Biochemist: Which surface does this nanobody cover on its target, a cupin domain-containing protein from Alicyclobacillus?

Target: MEVQRDTPERHHAKHTHPTHEILLIVSGSITFHLGEDDYVCTSGDRLYLLVNTLHASIAGEKGCLYVISIK

Starting nanobody: QVQLVESGGGLVQAGGSLRLSCAASGSISSIFLMGWYRQAPGKQRDFLAVIFDNGDTDYADSVKGRFTISRDNAKNTAYLQMNSLKVEDTAVYYCAALLLDDLGRLYWGQGTQVTVSS

The predicted pose of the binder on its target:
Amino acid sequence: MEVQRDTPERHHAKHTHPTHEILLIVSGSITFHLGEDDYVCTSGDRLYLLVNTLHASIAGEKGCLYVISIK
Amino acid sequence: QVQLVESGGGLVQAGGSLRLSCAASGSISSIFLMGWYRQAPGKQRDFLAVIFDNGDTDYADSVKGRFTISRDNAKNTAYLQMNSLKVEDTAVYYCAALLLDDLGRLYWGQGTQVTVSS
């Protein structure tokens, strides 16, 4: 497991991973851009990123604390 | 199967203190983090505090300096010490836990009511 702390409006550019990732949002919010869709995640939300899924993200106005599990 | 049970809620006057407990039971191997959240009527659930297995903590700005999270790993229990309570702190308080061996699943308690009167 990895703990990620994104500062307000922190942007992660488009990328992929060779693994499944499960993200659990602990606090704040973060928006993931997958394809043409945006997924807004807030405290308690889970997001599955399947292998080789192209995604980008931007943290909300209060940043985002989240946990990444690799599967 | 894991269950979280919150306790210690109740009625308290503004300026007072309460200590909440969250006991985890069931098939528990190791708890990576425990956290406290609250929800007032008509509002979304708010994050308050989290404590990790290494003792690191994080707090919402609205409760820094008034609330303190702690944990007892031997008892699989987290605590929330709430001081200088305000009427605005009135809510149902929920505990959450993430287990190391149950990746990506957050367990939730049923909640305990805290009511702060002026």

Structural biologist: A face made mostly of strands. The structures here are modelled, so every effect on binding is a prediction too. Numbering is sequential along each chain, with no antibody scheme.

The target's hydrophobic M1, V3, L24, V26 and V67 meet binder F32 in CDR1, framework F47, V50 and F52 in CDR2, and several CDR3 leucines. Binder D58 forms a salt bridge with target R5, and binder Y37 hydrogen-bonds to the backbone of target V26.

Biochemist: What does F52L/L99D do?

Structural biologist: It is predicted to diminish binding. Binder F52 rests against target V3, while binder L99 only grazes target M1. The candidate has no reliable placement, so losing aromatic surface is just one possible cause.

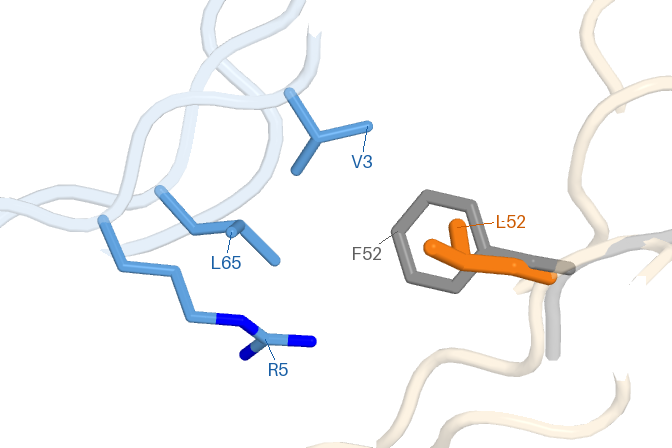
F52L is shown near target V3, R5 and L65, with the old side chain gray, the new one orange and target residues blue. These views use one predicted model apiece and draw its polar contacts as dashes; some don't hold up in repeat predictions, and the text doesn't count them.

Biochemist: And F52W/D58E/L106D?

Structural biologist: Predicted binding diminishes sharply, and the new contacts are uncertain. Glutamate lengthens the side chain bridging to target R5, and aspartate puts charge where binder L106 meets hydrophobic target L24. Either could be costly.

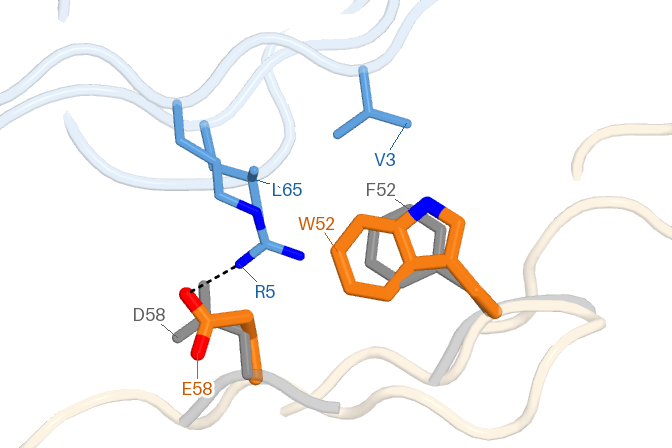
F52W/D58E is shown with target V3, R5 and L65.

Biochemist: What about D58V/L106I?

Structural biologist: This too is predicted to diminish binding greatly, with no dependable docking. Valine cannot form the salt bridge to target R5, though isoleucine's different branching might also fit target L24 poorly.

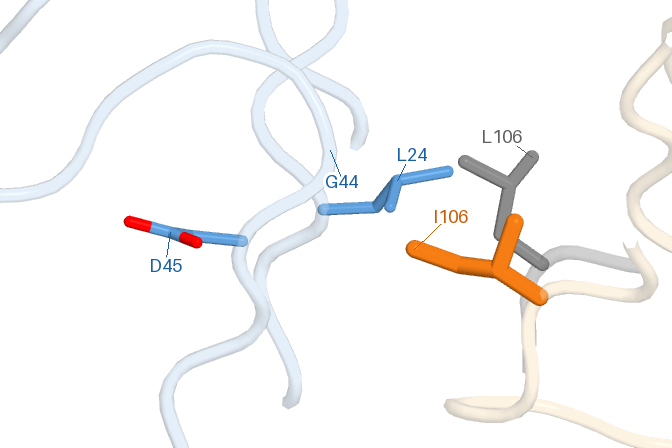
L106I appears beside target L24, G44 and D45.

Biochemist: L99I alone?

Structural biologist: Predicted binding is essentially unchanged. A glancing touch on target M1 gives way to no lasting contact, suggesting this CDR3 side chain contributes little. The start remains the running best.

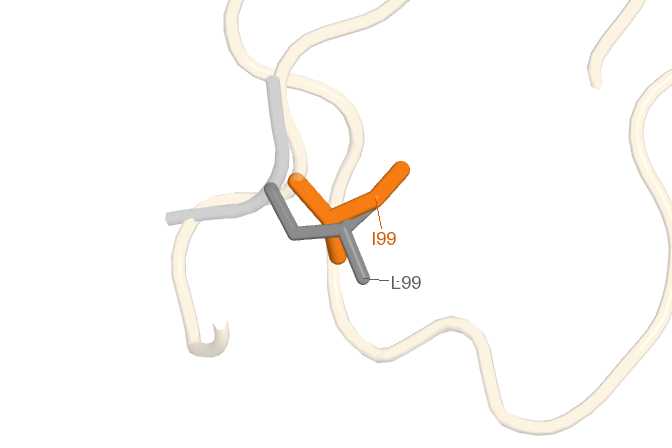
L99I is shown with no target residue near enough to draw.

Biochemist: How does D58M/L98Y/R105Q fare?

Structural biologist: It is predicted to diminish binding severely, and no clear arrangement emerges. Methionine removes the charge facing target R5, while tyrosine may crowd binder L98's spot among target M1, L24 and V67. Binder R105 only brushes target R46 beforehand.

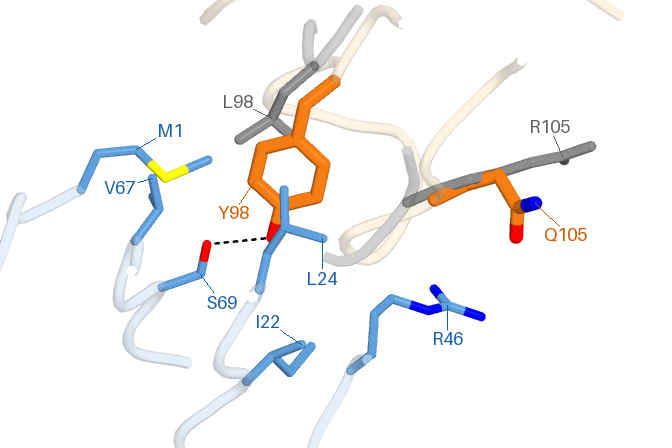
L98Y/R105Q is shown with target M1, L24, R46 and V67.

Biochemist: And L99I/L106R?

Structural biologist: Modelled binding diminishes steeply, without a trustworthy complex. Since L99I alone is neutral, the likely culprit is arginine, bringing charge to the contact with target L24.

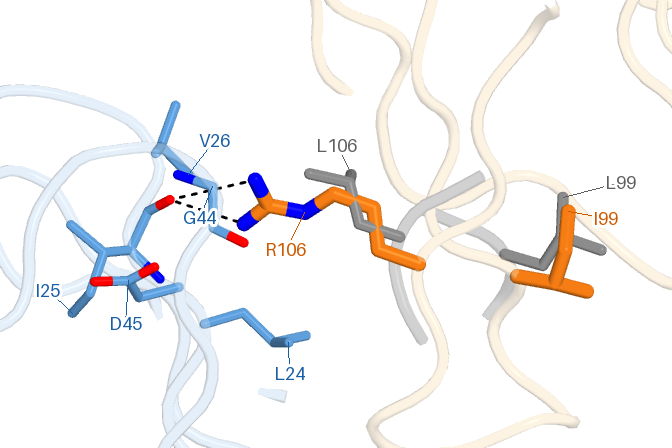
L99I/L106R appears with target L24, I25, V26, G44 and D45.

Biochemist: What about two prolines, L98P/L99P?

Structural biologist: The prediction stays about level, so neither is kept. Binder P98 retains target L24 but loses M1 and V67, and binder P99 makes no stable contact. The contacts don't explain why those losses are tolerated.

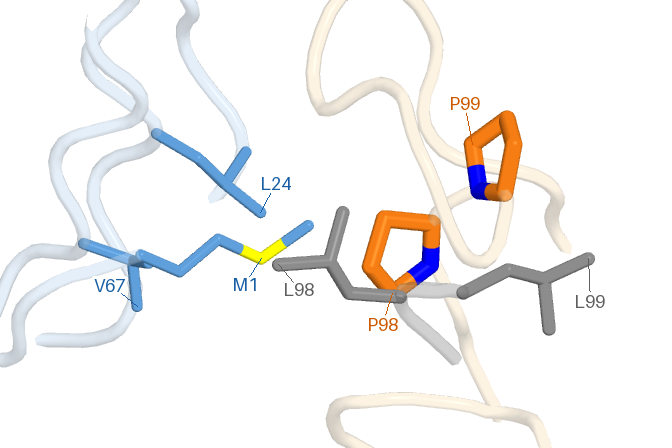
L98P/L99P is shown near target M1, L24 and V67.

Biochemist: G104A, further along CDR3?

Structural biologist: No real change in binding is predicted, and glycine stays. The backbone hydrogen bond to target R46 survives the added methyl, although binder L98 loses target V67.

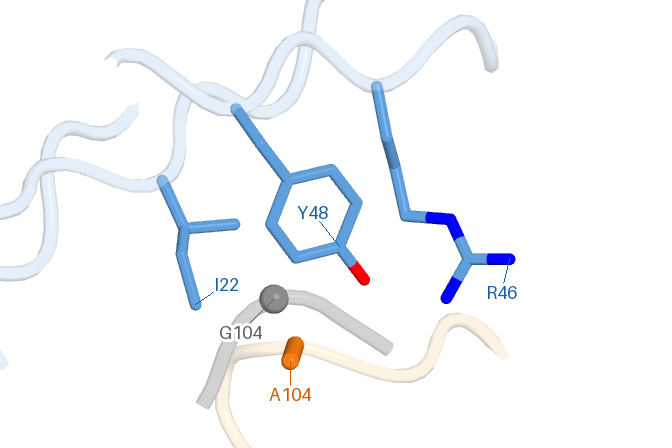
G104A appears beside target I22, R46 and Y48.

Biochemist: And its neighbour, L103D?

Structural biologist: That swap is predicted to boost binding. Leucine lies against target M1 and S69; aspartate instead contacts target I22, makes a backbone hydrogen bond to R46 and forms a salt bridge with K71. An acid seems to suit this basic patch. This becomes the running best.

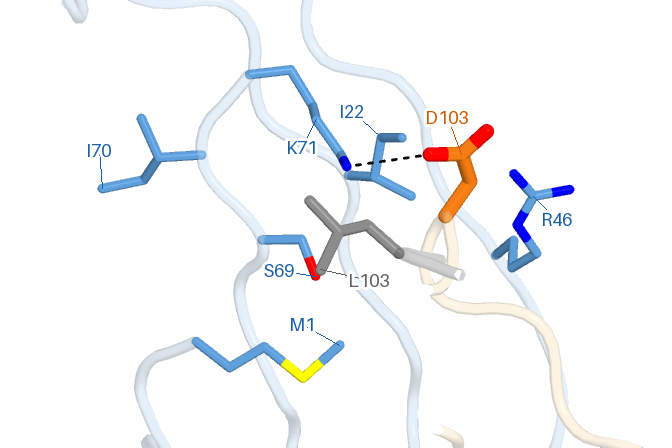
L103D is shown among target M1, I22, R46, S69 and K71.

Biochemist: What does D103L/R105Q do to that?

Structural biologist: It is predicted to diminish binding. The restored leucine touches target K71 without the salt bridge or the bond to R46. Binder position 105 skims target R46 either way, which points toward the lost aspartate.

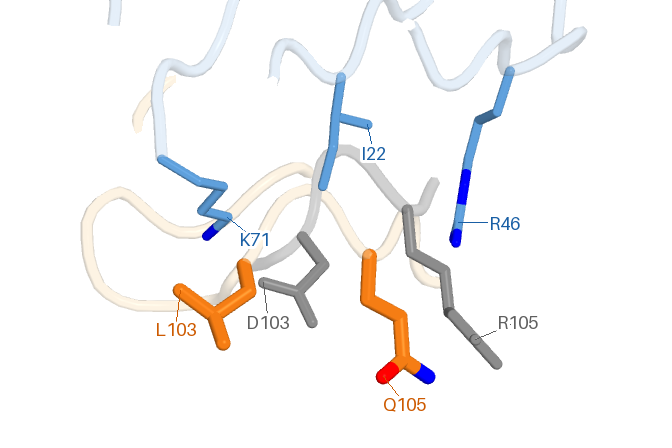
D103L/R105Q appears with target I22, R46 and K71.

Biochemist: And D58N/L99K/L106V?

Structural biologist: Expected binding diminishes greatly, and the placement is unresolved. Asparagine neutralizes the partner of target R5, lysine adds charge near target M1, and valine has less reach toward target L24. Their effects cannot be separated.

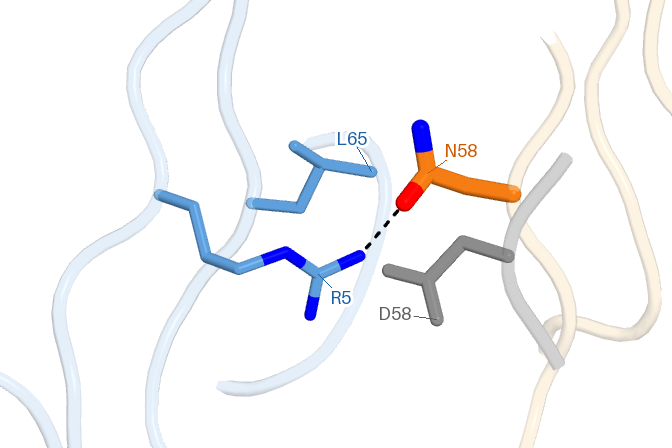
D58N is shown beside target R5 and L65.

Biochemist: How about M34Y/F52W/L99P?

Structural biologist: Together they are predicted to boost binding, and all three join the running best. Binder F52 now meets target V3 and L65; the larger tryptophan adds V67, plausibly covering more hydrophobic surface. Binder position 34 in CDR1 still lacks a persistent contact, and 99 still grazes target M1. Binder D103 switches its salt bridge from target K71 to R46. No single swap can take the credit.

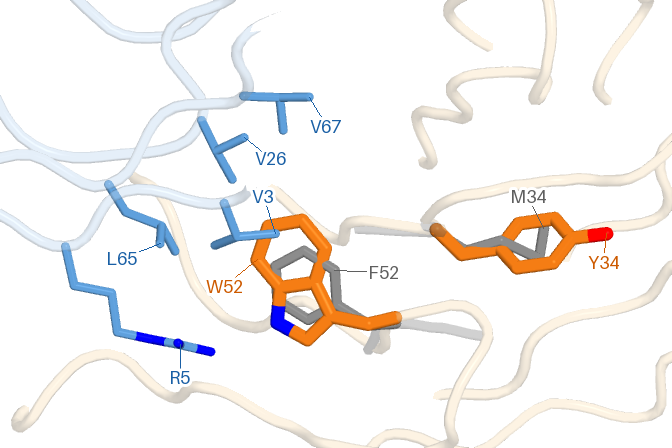
M34Y/F52W appears with target V3, V26, L65 and V67.

Biochemist: What happens with D58Y/D103W?

Structural biologist: Binding is predicted to diminish drastically, with no credible docking. Bulky aromatics replace the acids paired with target R5 and R46, so lost charge and crowding are both plausible causes.

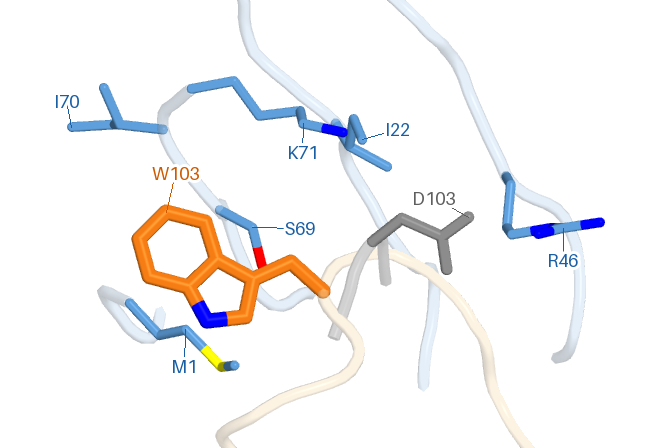
D103W is shown near target I22, R46, S69 and K71.

Biochemist: And F32V/L98I?

Structural biologist: This candidate is predicted to diminish binding heavily and cannot be placed reliably. Binder F32 covers target M1, V3 and V67, and binder L98 covers target M1, L24 and V67. Both replacements are hydrophobic, so size and shape probably matter.

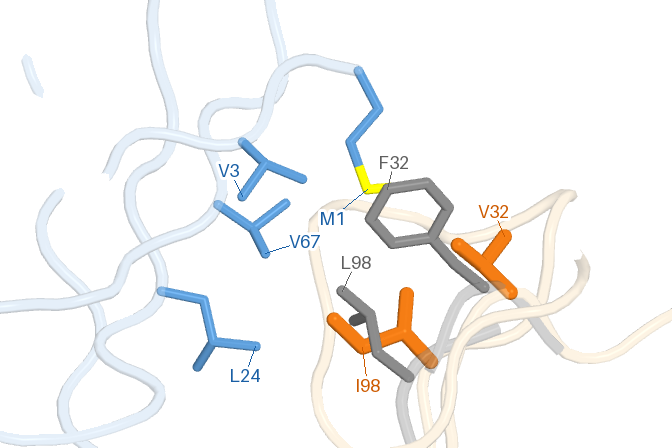
F32V/L98I appears with target M1, V3, L24 and V67.

Biochemist: L33R/D103G/G104T?

Structural biologist: Predicted binding is much diminished, and the geometry is uncertain. Arginine brings charge to CDR1 near target V26 and V67, glycine removes the salt bridge to target R46, and branched threonine may strain CDR3.

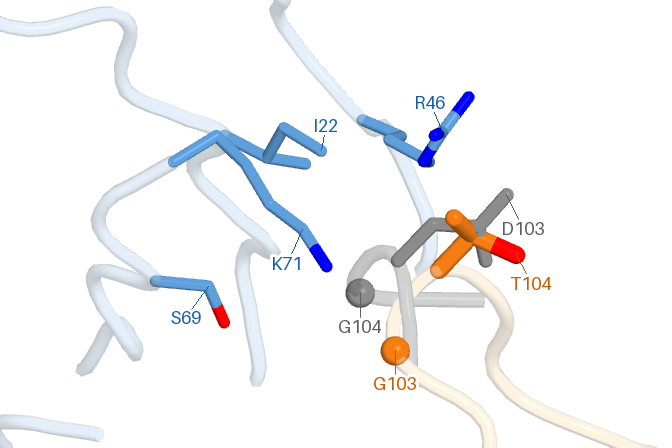
D103G/G104T is overlaid on the earlier design's pose, beside target I22, R46, S69 and K71.

Biochemist: What about L100Y/G104S?

Structural biologist: The pair is predicted to boost binding and is carried forward. Tyrosine settles against target M1, which leucine hardly reaches. Where glycine makes only faint contacts, serine offers a backbone hydrogen bond to target R46 and a hydrogen bond to K71. Either swap may help. Meanwhile binder D103 trades target R46 for M1 and S69, and binder L106 loosens from target L24.

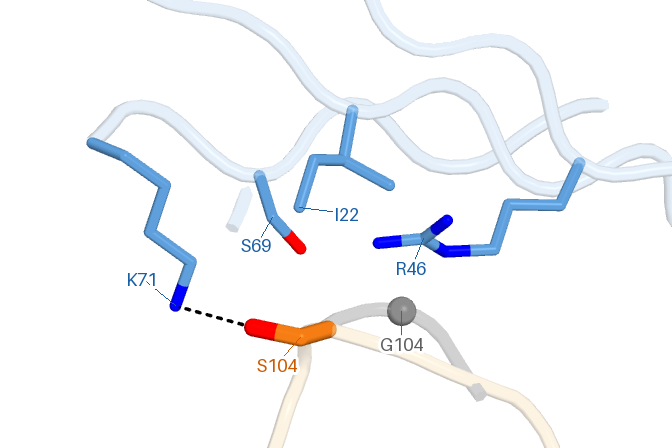
G104S is shown among target I22, R46, S69 and K71.

Biochemist: And L106A?

Structural biologist: It is predicted to diminish binding. Alanine actually sits against target L24, which leucine now only skims, so the local contacts don't explain it. Binder D103 shifts from target M1 and S69 toward I22, R46 and K71, hinting at a loop rearrangement.

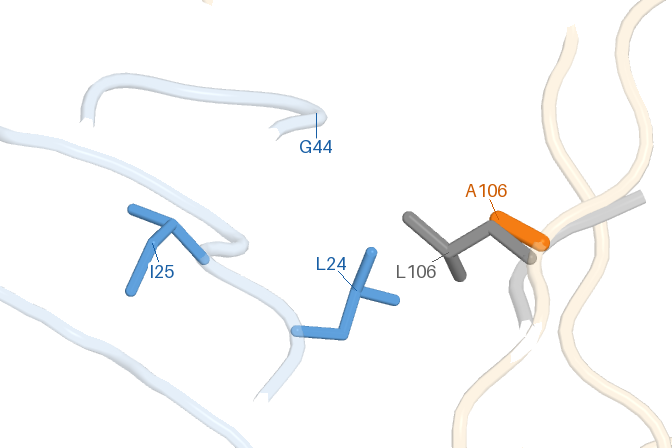
L106A appears beside target L24, I25 and G44.

Biochemist: What does D103K do?

Structural biologist: The charge reversal is predicted to diminish binding greatly. In the running best, binder D103 contacts target M1 and S69 and again pairs with K71. Lysine keeps the packing but loses that salt bridge and a backbone hydrogen bond to S69, probably through repulsion. Binder S104, L98 and W108 also lose contacts with target K71, V67 and G44, respectively.

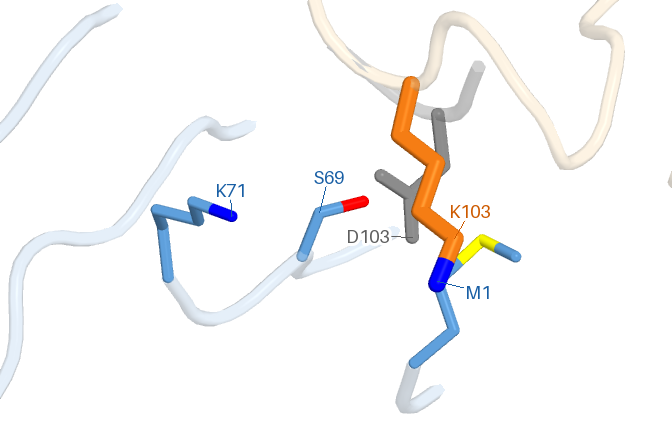
D103K is shown with target M1, S69 and K71.

Biochemist: Which design is best overall?

Structural biologist: The one carrying M34Y/F52W/L99P/L100Y/L103D/G104S. It is predicted to bind far better than the start, with moderate confidence in its interface.

Final nanobody: QVQLVESGGGLVQAGGSLRLSCAASGSISSIFLYGWYRQAPGKQRDFLAVIWDNGDTDYADSVKGRFTISRDNAKNTAYLQMNSLKVEDTAVYYCAALPYDDDSRLYWGQGTQVTVSS

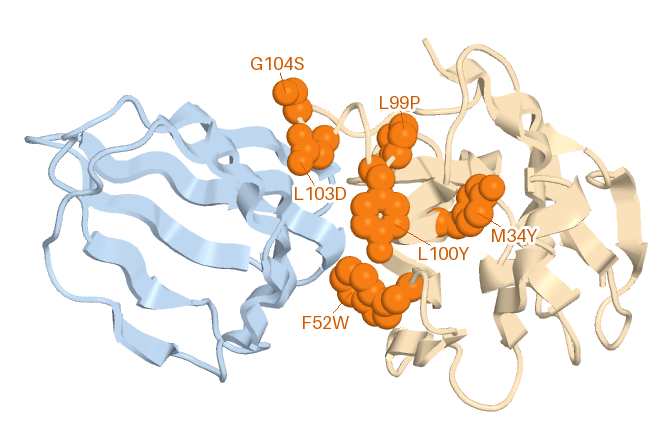
The final complex shows the target in pale blue and the binder in pale orange, with changed side chains as orange spheres.

Biochemist: So what does this target want from a binder?

Structural biologist: The predictions favor hydrophobic cover flanked by two acids. Binder F32, W52, L98 and Y100 cover the patch formed by target M1, V3, L24, L65 and V67, while binder Y37, F47 and V50, never varied, engage target V26. Binder D58 pairs with target R5; every candidate replacing it fares far worse, though always alongside other swaps. The clearest single preference is aspartate at binder 103, facing target R46 and K71, and a small hydrogen-bonding serine fits beside it at 104.

Binder position 99 tolerates isoleucine or proline, while 106 does best as leucine. The predictions argue against lysine at 103 and, less directly, against charge at 106, losing aspartate at 58, or reshaping 32 and 98 together.